Q: The target is PqqD, the peptide chaperone of pyrroloquinoline quinone biosynthesis, from Gammaproteobacteria: MNVELISSSAVPKFERGVRLKHDRVRERHVVLGPEMLIELNQTGTAIMSEIDGQSNLSEIVHRLAERFEVNPQDINQDVSEFCTTMVMRRVLHT

The starting design is an 83-residue minibinder: PLEDMSPAEVLRAFRDGNINREVRLPGIIAAFENGLAEPALDVVEFILSAIEEDDPADFTPGMQRFYRQLRALRRAARRELGQ

Predicted structure:
């Protein structure tokens, strides 16, 4: 997908009826929406867990970087690409 | 878990790990119709359980429709499997 990335100042929010759920049997998180489920891997889970509807993308990246002891600039593009994909899939909106 | 990985392993996980599989009702139905009733039922049971954690009064119309369709599919799958 060759879509321009969302701005670092954008504030991602879950679309109506979309929420993060834990599948305890399979030991993973999923995004559940009105007509679909998205299975999350570990990084997807980490990113989605930081989406509170109040934090912009830059703040989310910095919290992830602090949590995992990496430089924010080293994950910034991957986090931005993930969130942009979720916006295109109508999981998130900005 | 990411918390147990070295920073280098974490960076690779972020770079490699942004592909996430999507599951939709037509795909579940296709699995059931192609003789994969047990795996299809497993997915349906999970989604229904997850939806039922929410208050039904908070369902959007789309979620109510999805819920009804999944319950119908669960009934059909259980009947096929003798459950």

How does it sit on the target?

A: Its first helix lays F14 against a largely hydrophobic patch on the target's helices. Its strand pairs with the target strand carrying L37 and E39, and its third and fourth helices cover nearby strands and loops. All structures and outcomes here are computed predictions, untested by experiment.

Q: What does F14Y do in the binder's first helix?

A: F14 rests against target T43, I47, F68, I75 and V79. With tyrosine, computed binding goes down, so the starting design remains the reference, the best so far, on which each new design is built. No reliable pose emerges, perhaps because the patch cannot accommodate a hydroxyl.

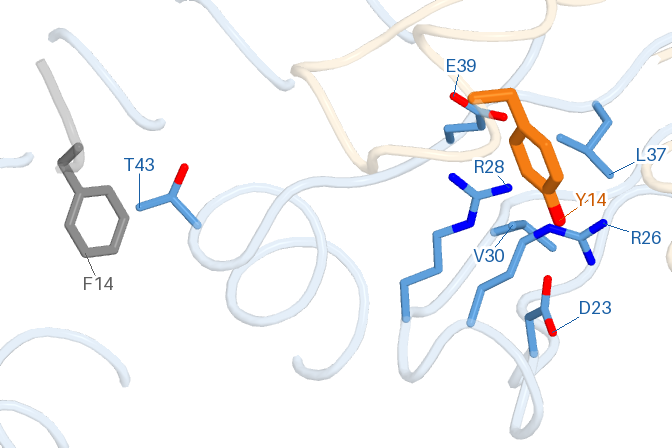
F14Y overlaid on the earlier pose near target V30, L37 and E39, with the old side chain gray, the new one orange and target residues blue. These views use one predicted model apiece and draw its polar contacts as dashes; some don't hold up in repeat predictions, and the text doesn't count them.

Q: And N20A, in the binder's strand?

A: N20 touches target L40 and hydrogen-bonds with N41 and R89. Alanine comes out ahead in the prediction and is kept. A20 pairs backbones with target E39, while binder N18 gains hydrogen bonds to target N41 and T43. The smaller side chain probably lets strand and loop settle into place.

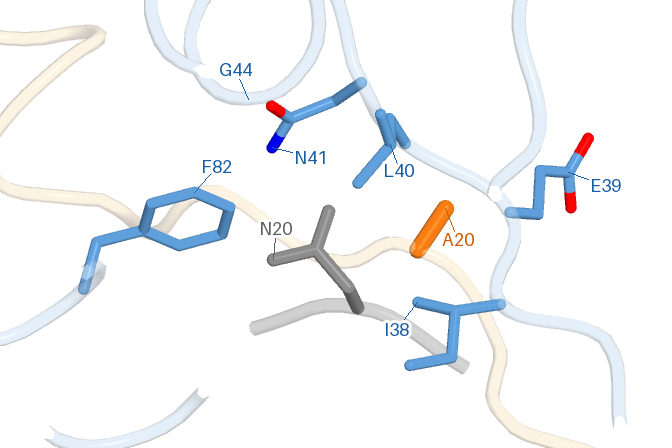
N20A beside target E39, L40 and N41.

Q: What about F14N?

A: F14 now contacts target T43, I47, I75, D78 and V79. The design is far inferior by the score and has no dependable pose. Small, polar asparagine presumably cannot replace the ring's hydrophobic surface.

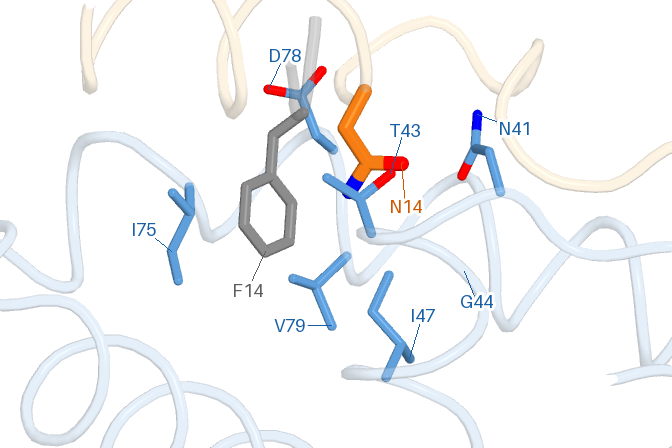
F14N overlaid on the earlier pose, with target I47, I75 and V79.

Q: How does N18D fare, in the loop before the strand?

A: N18 pairs backbones with target N41, hydrogen-bonds to T43 and lies against G44 and F82. Computed binding drops sharply, and the binder's placement becomes uncertain. Aspartate lacks the amide's hydrogen-bond donor, and its charge may be costly to bury.

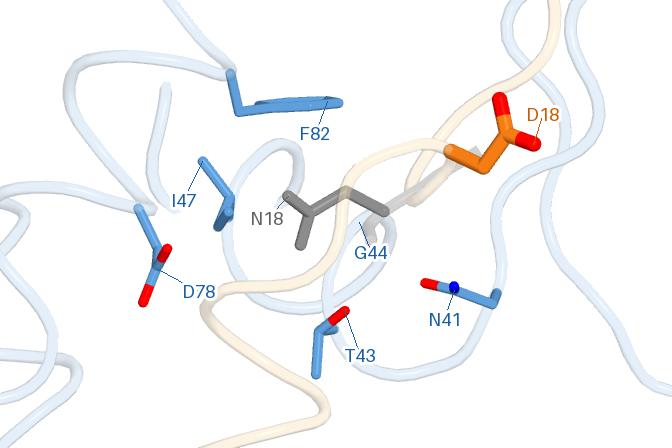
N18D overlaid on the earlier pose, with target N41, T43 and F82.

Q: What happens with I51Q in the third helix?

A: I51 leans on target L32. The mutation puts the design behind in the prediction. Q51 finds no lasting partner, and binder F46 and M63 also lose contacts, suggesting that a hydrophobic side chain here helps seat this face.

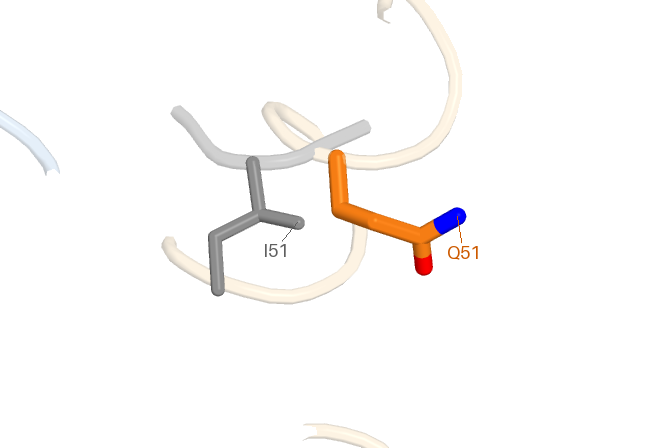
I51Q with the old binder overlaid on the new pose and no target residue near enough to draw.

Q: And V23I, back in the strand?

A: V23 pairs backbones with target L37. Isoleucine is superior by the score and joins the reference. The pairing persists, and binder R24 comes near the like-charged target R89, so the contacts do not explain the gain.

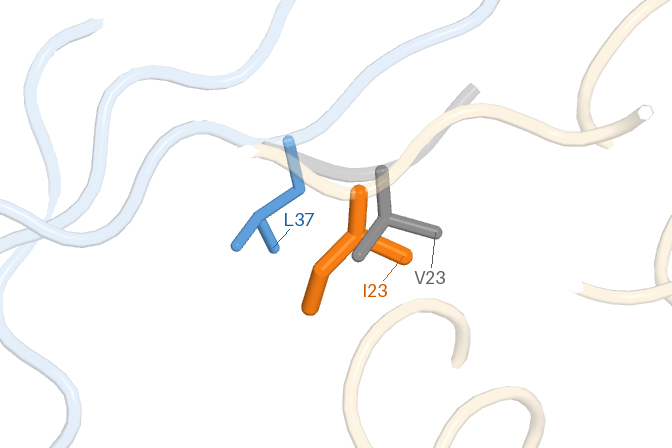
V23I beside target L37.

Q: What does R21K do in the same strand?

A: R21 holds target E39 through a backbone hydrogen bond, packing and a salt bridge. Computed binding goes down steeply. K21 retains only the backbone bond, although binder D42 gains a salt bridge to target R26. Arginine's broad, branched tip probably engages the glutamate as lysine cannot.

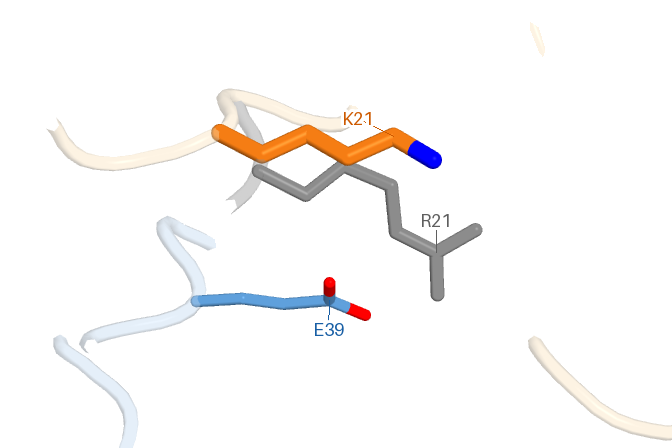
R21K beside target E39.

Q: How about E53Q in the third helix?

A: E53 forms a salt bridge with target K21. Computed binding goes up, making this the reference. Q53 still touches target K21 and hydrogen-bonds to D23 and the R24 backbone. An amide can donate hydrogen bonds, which likely suits that acidic neighbor better than another negative charge.

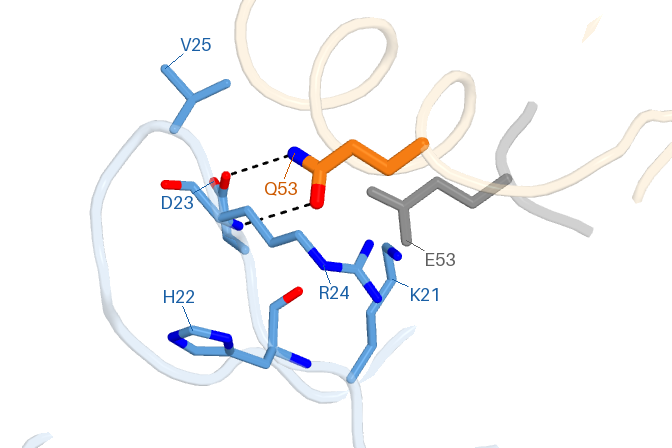
E53Q with target K21, D23 and R24.

Q: What comes of L11K in the first helix?

A: L11 sits against target V70 and D74. This design falls far behind in the prediction. K11 touches only D74, without a salt bridge, and the binder's loop shifts, with I19 replacing G17 against target N41 and T43. Losing the hydrophobic contact may unsettle the helix.

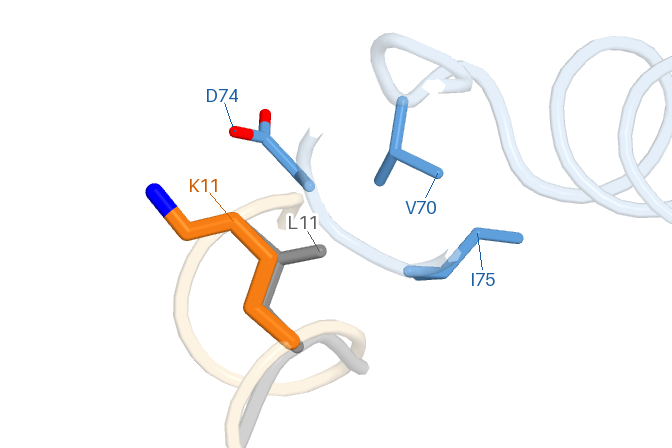
L11K with target V70, D74 and I75.

Q: And the combination L2F/R21K/Q53E/F66Y?

A: L2, near the binder's N-terminus, contacts target Q42, T43 and F68. R21 holds target E39, Q53 meets target K21, D23 and R24, and fourth-helix F66 covers target P34, E35 and M36. The result is far inferior by the score, with no trustworthy pose. R21K hurts alone and Q53E reverses a gain, so both are suspects, but no mutation's share is isolated.

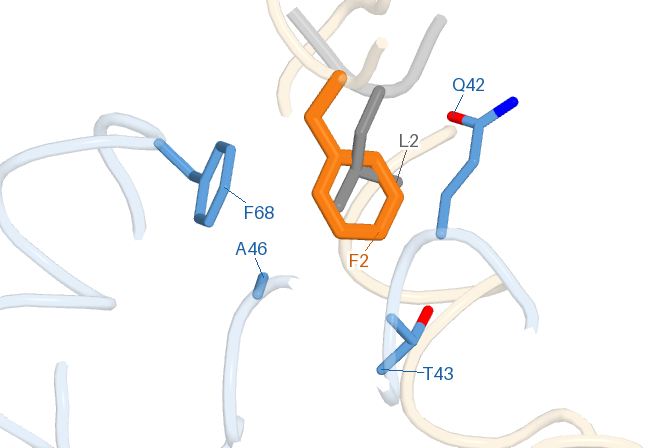
L2F with target Q42, T43 and F68.

Q: What does F14T do?

A: F14 is nestled among target T43, I47, I75, D78 and V79. Computed binding plunges. Threonine only grazes T43 and D78, and binder L2 loses its contacts too. The full ring appears to anchor this end of the binder.

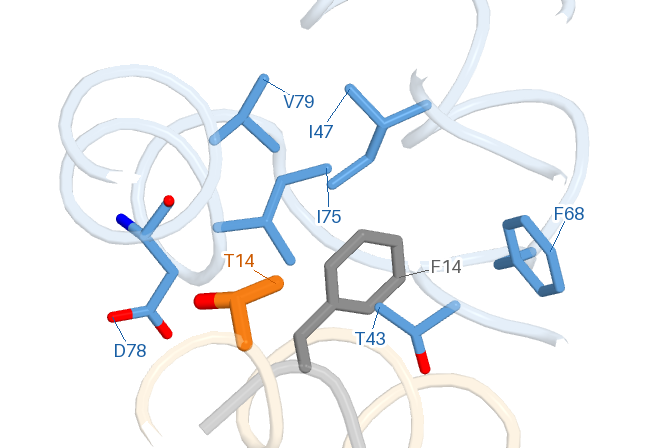
F14T with target T43, I47, I75 and D78.

Q: And F46R in the third helix?

A: F46 lies across target R26, L37 and E39. Arginine comes out behind in the prediction. It forms a salt bridge with target E39 but approaches the positive R26 and R28, while binder R21 loses its own bridge to E39. Repulsion and competition plausibly outweigh the new pairing.

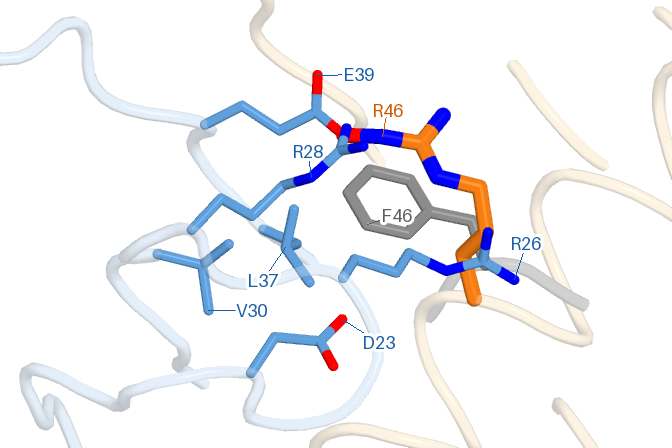
F46R among target R26, R28, L37 and E39.

Q: How does V10A/N18E/E22Q/D54G fare?

A: First-helix V10 touches target F68, and N18 bonds to target N41 and T43. Strand residue E22 meets target I38 and forms a salt bridge with R89, while loop residue D54 pairs with target R19 and K21. By the score, the design is greatly inferior, and its pose is unresolved. Removing salt bridges and charging position 18 could both contribute.

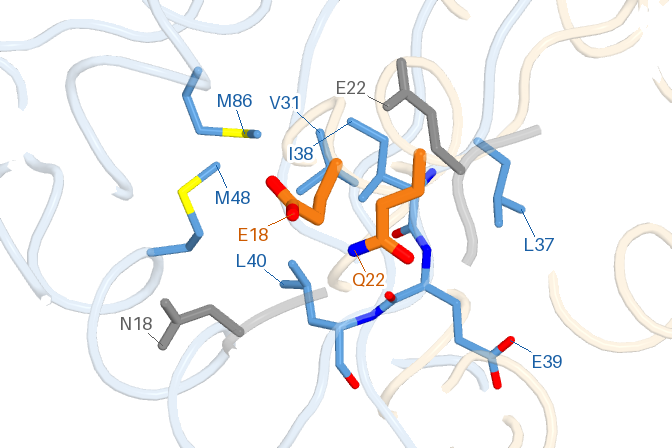
N18E/E22Q overlaid on the earlier pose, with target I38, E39 and L40.

Q: What about A50V in the third helix?

A: A50 only just reaches target K21, D23 and L37. Computed binding rises, and the mutation is carried forward. Valine packs against those same residues, apparently filling a gap.

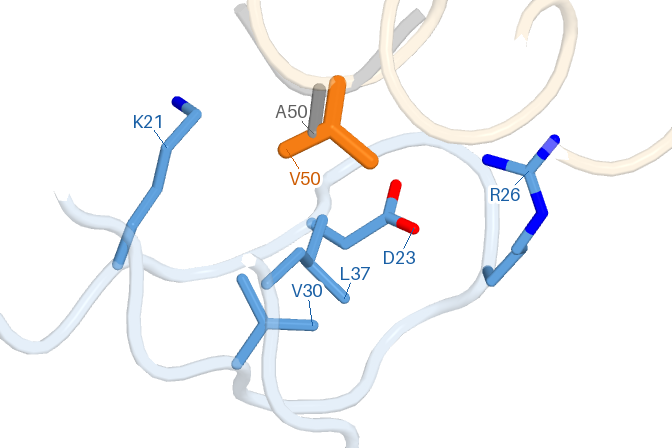
A50V with target K21, D23 and L37.

Q: What happens with L11K/E33R/V43S/G62A?

A: L11 contacts target V70 and D74, and fourth-helix G62 skims target P34. Binder E33 and V43, in the second and third helices, have no consistent target partners. The design comes out ahead in the prediction and becomes the reference. K11 now forms a salt bridge with target D74, A62 rests on target P34, and R33 and S43 remain unengaged. Either new interaction may help, but L11K alone does badly in an earlier reference, so its effect seems to depend on context, and the credit belongs to the set.

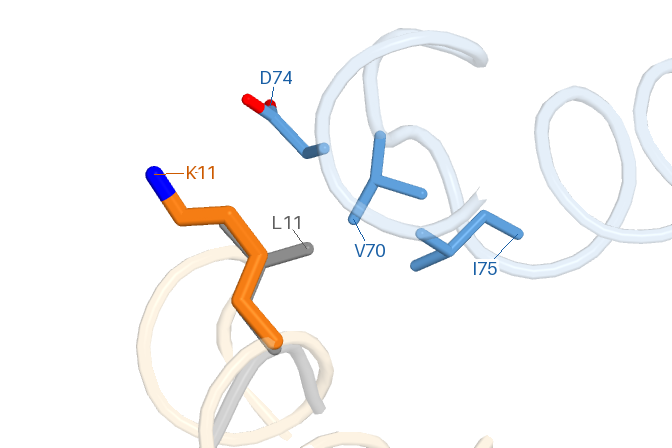
L11K beside target V70, D74 and I75.

Q: And I19W/R21M/E22I/Q53R?

A: Loop residue I19 touches target I38 and F82. R21 and E22 form salt bridges with target E39 and R89, respectively, and Q53 bonds to target D23 and R24. Computed binding falls a long way, leaving no convincing pose. Lost charge pairs and added bulk are possible causes that cannot be separated.

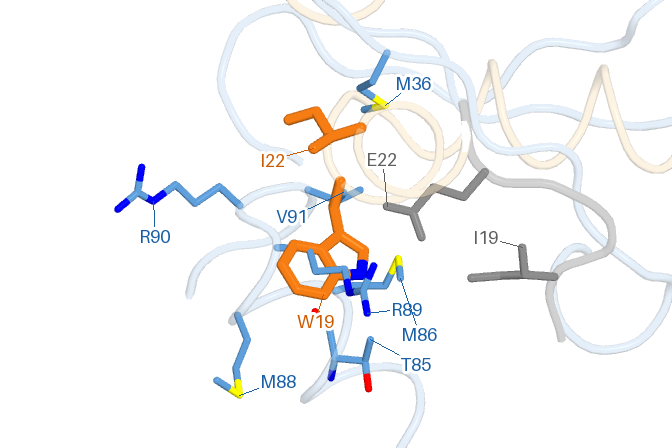
I19W/E22I overlaid on the earlier pose, with target M36, M86 and R89.

Q: Which design is best overall?

A: The one carrying L11K/N20A/V23I/E33R/V43S/A50V/E53Q/G62A, which is far ahead of the start in the prediction: PLEDMSPAEVKRAFRDGNIAREIRLPGIIAAFRNGLAEPALDSVEFILSVIEQDDPADFTPAMQRFYRQLRALRRAARRELGQ

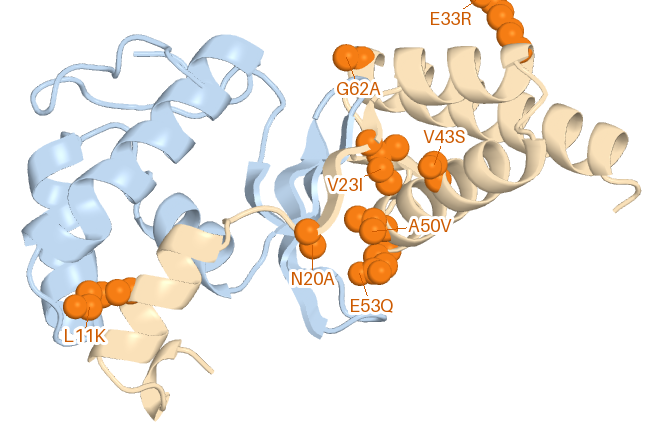
The whole final complex, with the target pale blue, the binder pale orange and side chains that differ from the start as orange spheres.

Q: What does this target want from a binder?

A: The predictions favor a hydrophobic anchor beside a paired strand. Binder position 14 calls for phenylalanine against target I47, F68, I75 and V79, and position 18 for asparagine at target N41 and T43. The strand pairs with target L37 and E39, and does best with small alanine at 20, arginine at 21 for the salt bridge, and isoleucine at 23.

Along the binder's third helix, they favor hydrophobic F46, V50 and I51 over target L37 and L32, with neutral Q53 hydrogen-bonding to target D23. Binder K11, E22 and D54 supply salt bridges in the best design, though their individual worth is unsettled.

They disfavor smaller or more polar replacements for binder F14, a negative charge at 18, lysine at 21, glutamine at 51, and a positive charge at 46 beside the target's arginines. Even swaps that look conservative, such as F14Y and R21K, can lower computed binding.